Substitutions in an antibody Fv against a staphylococcal DUF1722 protein

The target is a DUF1722 domain-containing protein from Staphylococcus, and the sequence used here may be a single domain of it. The site is a largely helical surface where hydrophobic side chains lie among charged and polar ones. All structures and binding outcomes in this document are computed, not measured.

Target sequence: MMNNDVEIEIIQQKIQYALNKQPSKGSIINAYCHMWGYFKKISTEQEKQLFKKLKTDFENHIITEKVLIDFIKKLADLYEVTYLKQSTIINKAHLNE

Starting Fv: VH: EVQLVESGGGLVQPGGSLRLSCVASGLTLSKYAMSWVRQAPGKGLEWVSAISDYGGLTYYSDSVKGRFTISRDSSMNTLYLQMDSLRVEDTAVYFCARPLSGSGSSSGSIKNPFDYWGQGTLVTVSS VL: QSVVTQPPSVSAAPGQKVTISCSGGSFENKYFGVSWYQQLPGTAPKLLIYDNNKRPSGIPDRFSGSKSGTSATLDITGLQTGDEADYYCGTSGSIRNLHVFGGGTKLTVL

A model of the two together, with the target as the first chain:
């Protein structure tokens, strides 16, 4: 079982992979949705709504992929810290591909 | 040069409502995460609520969730705390505060320590 | 659990060194940086230390911080009567309590 530091590193590596591949819009959206799966069960309703809005805004060329990546990094910081540092809470984060 | 000025505190009965304001100068509020922190008379600091920089995500301590609403108005460069269903335990000086920016990995993190504070506004909830 | 504990008071003479302690179970994790605030009587808190041992611009180096294990300390050297204040440590917490503060330590300069 990987610890939360490793899970964050995996998320960051998947983000960097998407950036390095010079990817299509569809490839970026697939990576974004895949990373979101890590947070879907633990996120607030506001965070879910923002996920959907940013996806739509990126699809419509209103924002760049940097905004999507920054949002995922902020969630990783928020929930990794919250989740890992409570000694009695079982880590339920999933490893995603 | 950065200045945060709170207002709207006062005396209110239990069950009543108040809206606090925090007017910023020397910074554009919508670019930063912001928090309300309170201090009961003679007591320590307690985090109350926060709003994120991007997306306007809001977070609340368990003691106030469902009763308080944090918001901001970018055109007025003002942060608000709407306080409803006030209790005697809510009696405190309320500060608005800005998390330190540009210091960590995810600069502007809502969890960063506070480098700017207003002077505070006193809320007294008493029958 | 996000409990952060400080002694209620400390005292020392002008010119001396004082150490204010702060403990928290989360401090063992490298992602939980410790901050320190000074609150002079009747004023808002002022950030002295962040990320365990870093000083914001304008904070003199006679204020220093450290963290080891579950413990963090604030050291103040060359004590001045103007240092008499309440000192709070803090760290990040959960989404239901994003900022966790210690109960504060009153420093008396005798």
């Amino acid at each position: 079982m990987m610890n939360n530091d490793v899970e964050i590193e995996i998320i960051q590596q998947k983000i960097q992979y998407a950036l390095n591949k010079q990817p299509s819009k569809g490839s970026i959206i697939n990576a974004y949705c895949h990373m979101w799966g890590y947070f879907k069960k633990i996120s607030t309703e506001q965070e879910k709504q923002l996920f959907k809005k940013l996806k739509t805004d990126f699809e419509n060329h209103i924002i760049t992929e940097k905004v999507l990546i920054d949002f995922i990094k902020k969630l990783a910081d928020l929930y990794e810290v919250t989740y890992l540092k409570q000694s009695t809470i079982i880590n339920k984060a999933h490893l995603n591909e | 040069e950065v200045q945060l000025v709170e207002s709207g505190g006062g005396l209110v009965q239990p069950g009543g409502s108040l809206r606090l304001s925090c007017v910023a100068s020397g910074l554009t509020l919508s670019k930063y995460a912001m928090s309300w922190v309170r201090q009961a008379p003679g007591k320590g600091l307690e985090w109350v609520s926060a709003i994120s920089d991007y997306g306007g995500l809001t977070y609340y301590s368990d003691s106030v969730k469902g009763r308080f609403t944090i918001s901001r108005d970018s055109s007025m460069n003002t942060l608000y705390l709407q306080m409803d269903s006030l209790r005697v335990e809510d009696t405190a000086v309320y500060f608005c505060a800005r998390p330190l920016s540009g210091s960590g990995s995810s600069s502007g993190s809502i969890k960063n320590p506070f480098d700017y504070w207003g002077q505070g506004t006193l809320v007294t909830v008493s029958s | 659990q996000s409990v952060v504990t400080q002694p209620p008071s400390v005292s020392a003479a002008p010119g001396q060194k004082v150490t204010i302690s702060c403990s928290g179970g989360s401090f063992e994790n490298k992602y939980f940086g410790v901050s320190w605030y000074q609150q002079l009587p009747g004023t808002a808190p002022k950030l002295l230390i962040y990320d365990n041992n870093k000083r914001p611009s304008g904070i003199p180096d006679r204020f220093s911080g450290s963290k080891s294990g579950t413990s963090a300390t604030l050291d103040i050297t060359g004590l001045q009567t103007g240092d008499e204040a309440d000192y709070y440590c803090g760290t990040s917490g959960s989404i239901r309590n994003l900022h966790v503060f210690g109960g504060g330590t009153k420093l008396t300069v005798l």

Antibody residues are marked VH or VL, and residues with no chain label belong to the target. Numbering runs sequentially along each chain and follows no antibody scheme.

In the starting model, CDR-H2 supplies much of the interface. VH D53 forms a salt bridge with K74, VH Y54 rests on L50, L54 and V67, and VH L57 lies against Q46, E47 and L50. VH T58 hydrogen-bonds to Q46, while VH Y59 hydrogen-bonds to E47 and touches L78. From CDR-H3, VH K111 meets both the side chain and the backbone of L78. VL Y31 sits against K85, and VL I95 against Y79. Each trial is built on, and compared with, the best design so far, called the baseline.

Trial 1 is VL F32→Y, in CDR-L1, and the variant's interface is predicted to bind better. The phenylalanine has no lasting contact with the target, whereas the tyrosine lies against E80 and hydrogen-bonds to it. Tyrosine keeps the ring and adds a hydroxyl that can donate to a carboxylate, which plausibly explains the gain. The substitution joins the baseline.

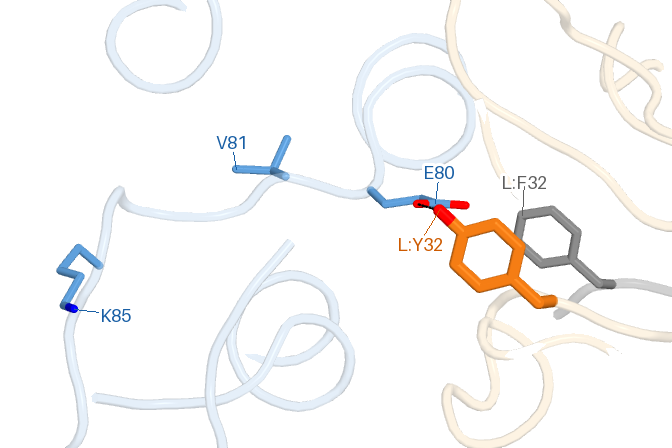
VL F32→Y near E80, V81 and K85, with the old side chain in gray, the new one in orange and the target's residues in blue. In every panel, a dashed line is a polar contact in that particular model; the description keeps to bonds found in a majority of the models.

Trial 2 is VL Y31→K, next door in the same loop. Relative to the baseline, it probably binds about the same. The tyrosine, which now rests on N4, D5 and E80, gives way to a lysine that only grazes E80. A positive charge might seem suited to these acidic neighbors, but no salt bridge appears, and the lost ring contacts seem to be worth little. The baseline is unchanged.

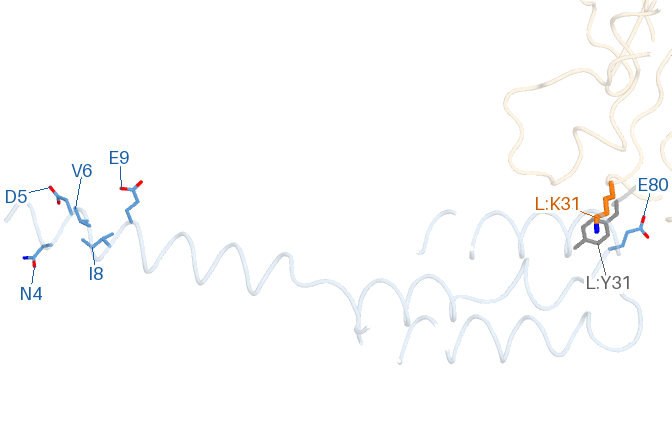
VL Y31→K, shown with target residues including N4, D5 and E80.

Trial 3 is VL L98→S, in CDR-L3, and with it the modelled complex seems more loosely bound. The leucine only brushes L78, and the serine makes no consistent contact. The pose shifts, bringing VH I110 and VL I95 against L78, without making up the loss. So faint an original contact hardly explains the result, and the leucine may instead help hold the surrounding loops in place. It is retained.

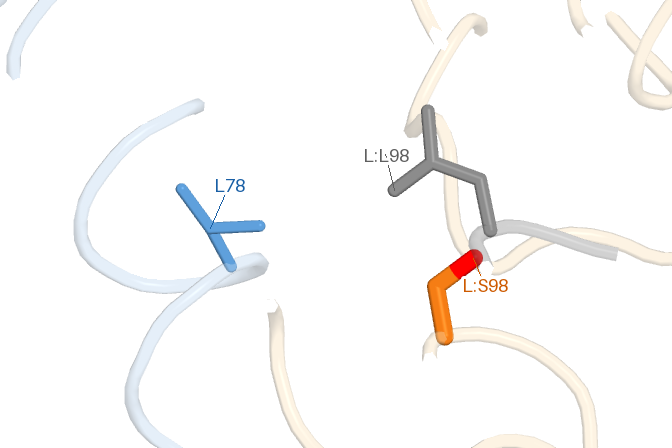
VL L98→S beside L78 of the target.

Trial 4 combines VH L57→F in CDR-H2 with VL K30→G in CDR-L1. Against the baseline, the variant is predicted to bind much more weakly. Beforehand, VH L57 lies against Q46, E47 and L50, while VL K30 just reaches D5. Afterward, the Fv cannot be placed reliably on the target. A ring may crowd the leucine's space, or glycine may loosen CDR-L1, and this trial cannot separate the two. Neither is kept.

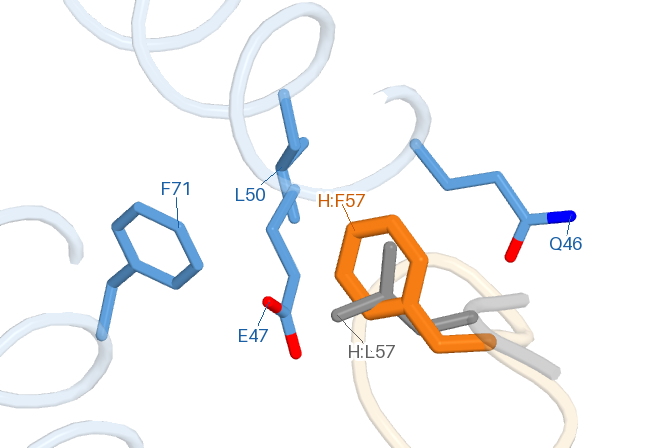
VH L57→F among Q46, E47, L50 and F71.

Trial 5 is VH K111→V, in CDR-H3, and the computed interface binds worse. In the baseline, the lysine lies against L78, hydrogen-bonds to its backbone and forms a salt bridge with E80. Valine keeps only the nonpolar contact, and VH I110 also settles against L78. The loss suggests that the lysine's charged tip matters beyond the hydrophobic surface of its stem. The lysine stays.

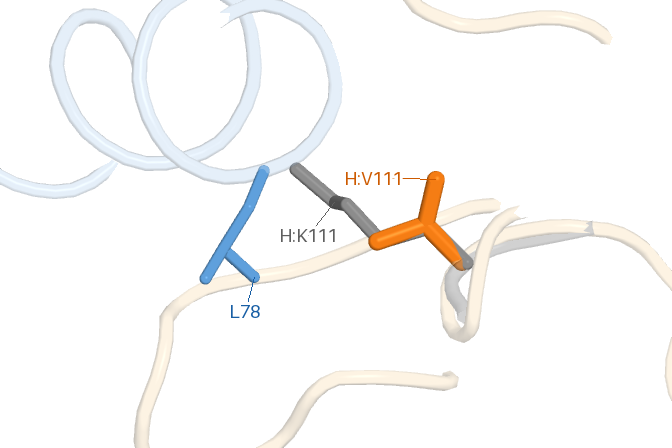
VH K111→V next to L78, with the old binder laid onto the new pose.

Trial 6 is VH L57→Y. Relative to the baseline, it probably binds far worse. The leucine's fit against Q46, E47 and L50 gives way to a complex with no dependable pose. This time the change at VH 57 stands alone, so the penalty belongs to it. A large, flat ring may not fit where a branched aliphatic side chain does. The baseline keeps leucine.

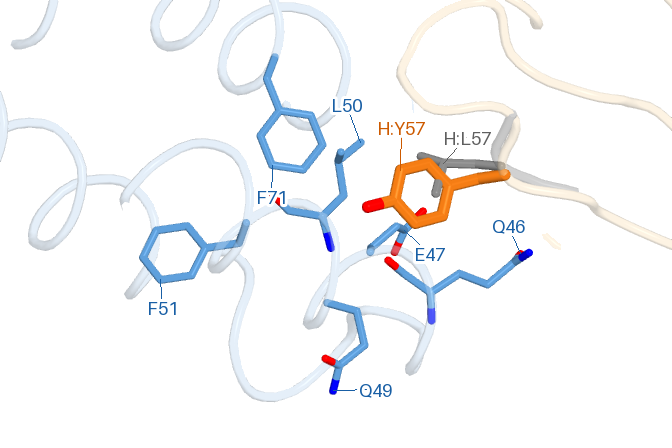
VH L57→Y near Q46, E47, L50 and F71, with the variant laid onto the earlier design's pose.

Trial 7 is VH D53→Y, also in CDR-H2, and the predicted complex seems less tightly bound. The aspartate pairs with K74, and with tyrosine the placement of the Fv becomes uncertain. The substitution both removes a complementary charge and adds bulk, and either could be responsible. The aspartate remains.

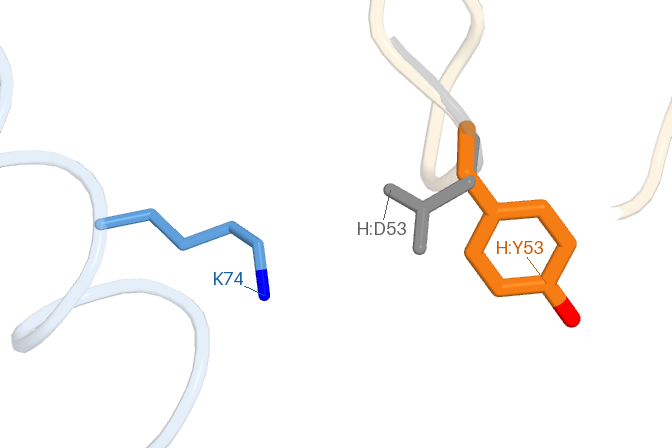
VH D53→Y beside K74 of the target.

Trial 8 is VH G55→L, in the same loop. Compared with the baseline, the variant is predicted to bind much more tightly. Glycine, having no side chain, scarcely reaches L50, whereas leucine nestles against L50, F71 and K74. It probably fills unused space over a hydrophobic patch, to which the stem of K74 can contribute.

The pose shifts as well. VH Y54 leaves L54 and hydrogen-bonds to D70, and VL I95 comes against L78. VH D53 ends up near the like charge of D70, a possible cost that the gains appear to outweigh. VH L55 is carried forward.

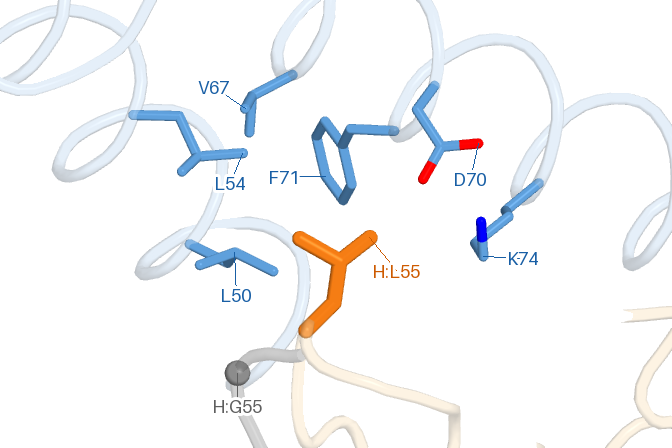
VH G55→L, shown with L50, L54, V67, D70, F71 and K74.

Trial 9 is VL K30→I, in CDR-L1, and the interface is expected to bind no differently. In the present pose neither lysine nor isoleucine holds a contact with the target. Trading charge for hydrophobic surface seems to achieve little when there is nothing to bury it against. The baseline stands.

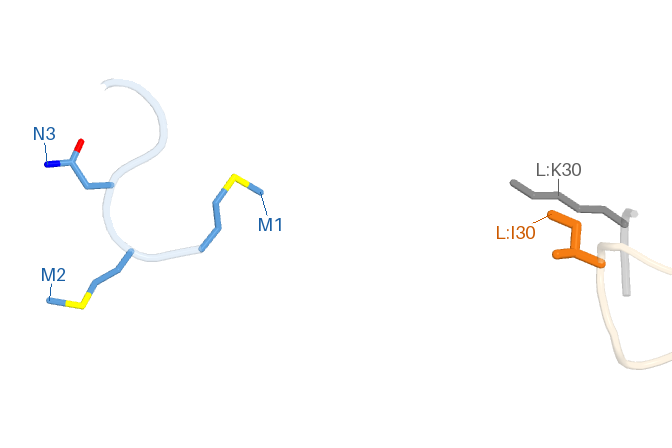
VL K30→I with the target's N-terminal M1, M2 and N3.

Trial 10 is VL Y31→M, which probably binds much as the baseline does. The tyrosine by now only skims E80, while the flexible methionine lies along E80 and T82. These are polar partners, which may be why the added contact from a nonpolar side chain brings no clear benefit. It is not adopted.

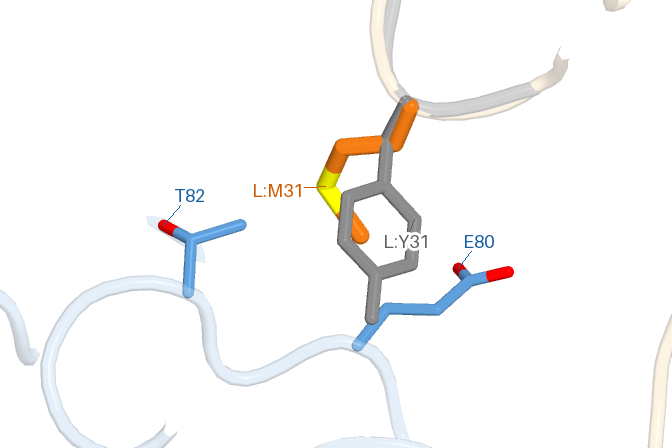
VL Y31→M near E80 and T82, with the old binder laid onto the new pose.

Trial 11 is VH L57→S, and with it the modelled complex seems far more loosely bound. The leucine now touches F71 as well as Q46, E47 and L50, and with serine no reliable pose emerges. Since a small polar residue and a large aromatic one both fare badly, the position appears to need enough nonpolar volume to cover this surface, in a shape that fits it. Leucine stays.

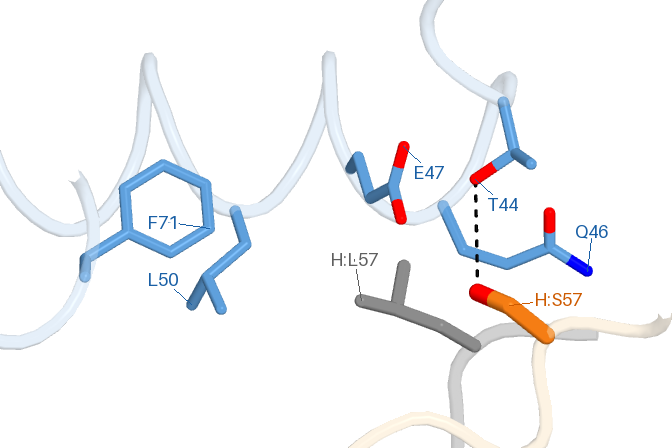
VH L57→S, shown with T44, Q46, E47, L50 and F71.

Trial 12 pairs VH L55→F with VH L57→F. Set against the baseline, the variant is predicted to bind far more weakly. The two leucines share L50 and F71, with VH L55 also reaching K74 and VH L57 reaching Q46 and E47. With phenylalanines, the model finds no convincing placement. Hydrophobic character is preserved, so size or shape is the likelier problem, though neither position can be singled out. Both leucines are retained.

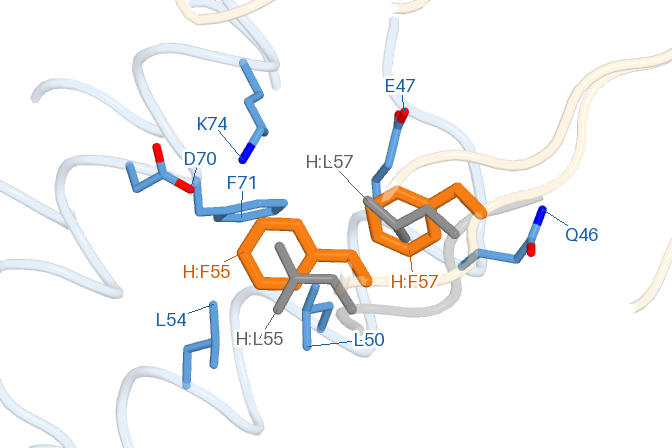
VH L55→F and VH L57→F, with target residues including Q46, L50, F71 and K74.

Trial 13 is VL K30→Q, and the computed interface binds about as well as before. Where the lysine has no stable partner, glutamine hydrogen-bonds to N3. A bond to the target's N-terminus, which may be mobile and exposed, could offer little over a bond to water. The baseline does not change.

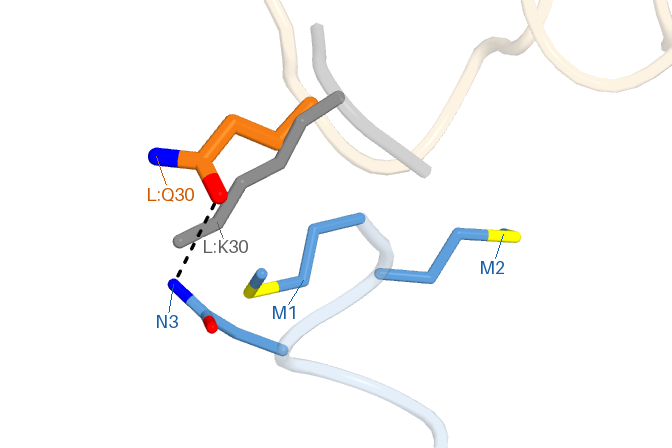
VL K30→Q near M1, M2 and N3.

Trial 14 is VH L55→V. Relative to the baseline, it probably binds much worse. Leucine spans L50, F71 and K74, but valine reaches only L50. The pose shifts, and VH Y54 moves onto those same residues, giving up V67 and its hydrogen bond to D70. Even though VH D53 is no longer close to D70, the rearrangement does not compensate. Valine is one carbon shorter and branches nearer the backbone, so it likely lacks the reach to fill this space. Leucine is kept.

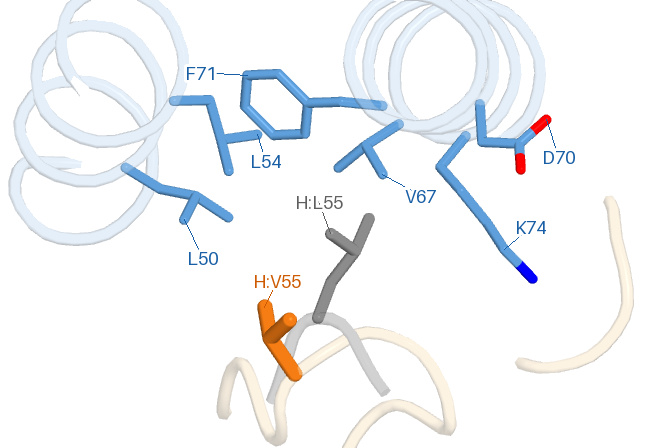
VH L55→V, shown with L50, L54, V67, D70, F71 and K74.

Trial 15 is VH K111→Y, and the predicted complex seems much less tightly bound. The lysine's hold on L78 and E80 is replaced by a pose too uncertain to interpret. Tyrosine can donate a hydrogen bond, but like valine it carries no positive charge for E80, and its ring may also be too wide here. The lysine remains.

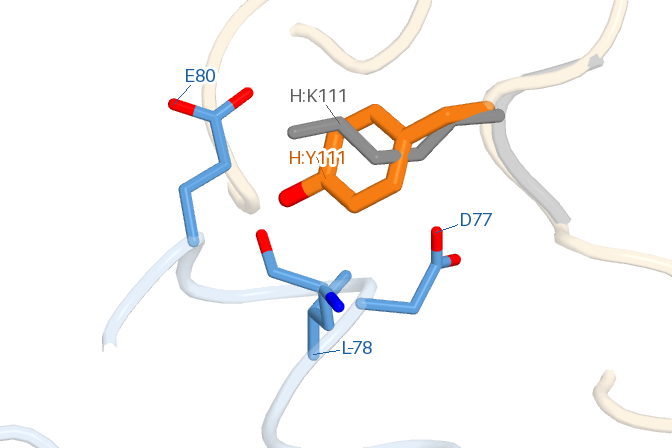
VH K111→Y near D77, L78 and E80, with the variant laid onto the earlier design's pose.

Trial 16 combines VL Y31→K in CDR-L1 with VL S92→A in CDR-L3. The variant is predicted to bind more tightly than the baseline. In place of the tyrosine's glancing contact with E80, the lysine forms a salt bridge with D77, although it also sits near the like charge of K85. Neither serine nor alanine at VL 92 engages the target. VL Y32 switches its hydrogen bond from E80 to D77, while VH Y54 loses touch with V67 and VH L55 with K74.

The salt bridge is an appealing explanation, but VL Y31→K alone made no clear difference in trial 2, on an earlier baseline. The pose adopted since then may bring D77 within reach, or the alanine may act indirectly on the loops. The credit belongs to the pair, and both are carried forward.

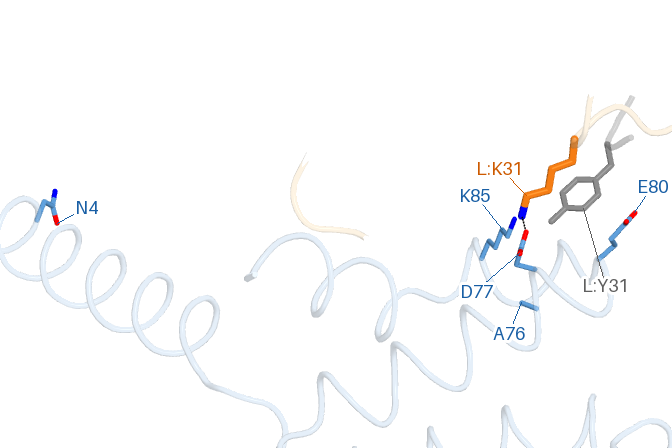
VL Y31→K, shown with N4, A76, D77, E80 and K85.

Trial 17 combines VH L55→G with VL H99→Y in CDR-L3, and the interface is predicted to bind far worse. The leucine's contacts with L50 and F71 shrink to a faint touch on L50, while neither residue at VL 99 settles against the target. VH Y54 returns to L54 and loses its hydrogen bond to D70. The bonds from the VH G56 backbone to Q46 and from VH S109 to D77 also disappear. This mirrors trial 8 and points toward the missing leucine, though a contribution from VL Y99 cannot be excluded. Neither is kept.

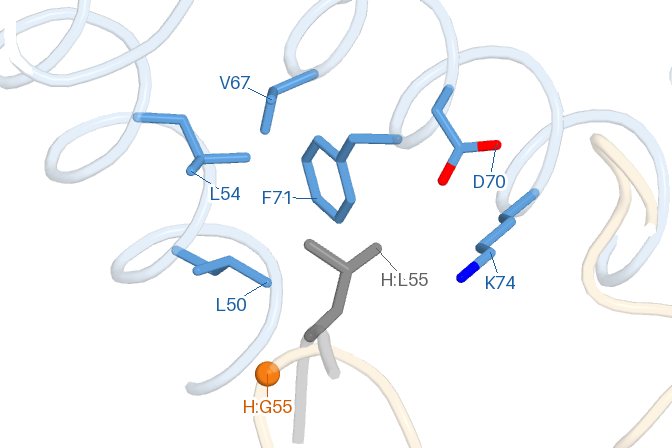
VH L55→G, shown with L50, L54, V67, D70, F71 and K74.

The best design overall is the one from trial 16, carrying VH G55→L, VL Y31→K, VL F32→Y and VL S92→A. Its interface is modelled with confidence, and it is predicted to bind far better than the starting Fv.

Final Fv: VH: EVQLVESGGGLVQPGGSLRLSCVASGLTLSKYAMSWVRQAPGKGLEWVSAISDYLGLTYYSDSVKGRFTISRDSSMNTLYLQMDSLRVEDTAVYFCARPLSGSGSSSGSIKNPFDYWGQGTLVTVSS VL: QSVVTQPPSVSAAPGQKVTISCSGGSFENKKYGVSWYQQLPGTAPKLLIYDNNKRPSGIPDRFSGSKSGTSATLDITGLQTGDEADYYCGTAGSIRNLHVFGGGTKLTVL

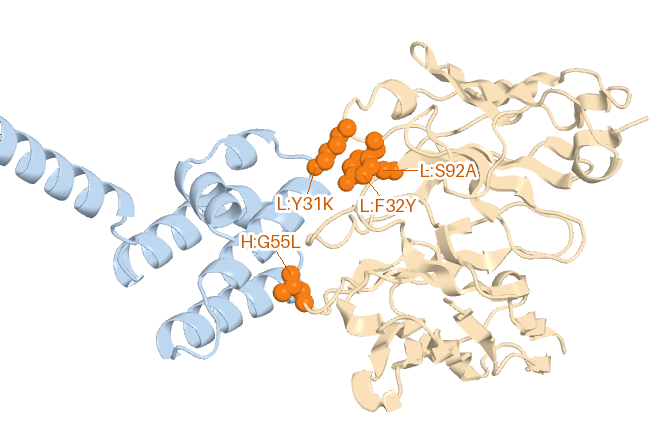
The final complex, with the target in pale blue, the binder in pale orange and the side chains that differ from the start as orange spheres.

The predictions favor a binder that covers the hydrophobic patch at L50 and F71 with leucines at VH 55 and VH 57. Polar contacts from CDR-H2 frame that patch: VH G56 and VH T58 bond to Q46, VH Y59 to E47 and VH Y54 to D70, while the acidic VH D53 pairs with K74. Around L78 and Y79, they favor nonpolar contact from VH Y59 and VL I95, with leucine retained at VL 98.

Toward the acidic D77 and E80, the predictions favor positive charges and hydrogen-bond donors. Lysine at VH 111 has the clearest support, bonding to both E80 and the L78 backbone. Tyrosine is preferred to phenylalanine at VL 32, and lysine at VL 31 is supported in combination with alanine at VL 92.

The changes to avoid, by these predictions, are shortening either CDR-H2 leucine, placing an aromatic ring at VH 57, and replacing the charged VH D53 or VH K111 with neutral residues. Little is expected from varying VL 30 to reach the target's N-terminus.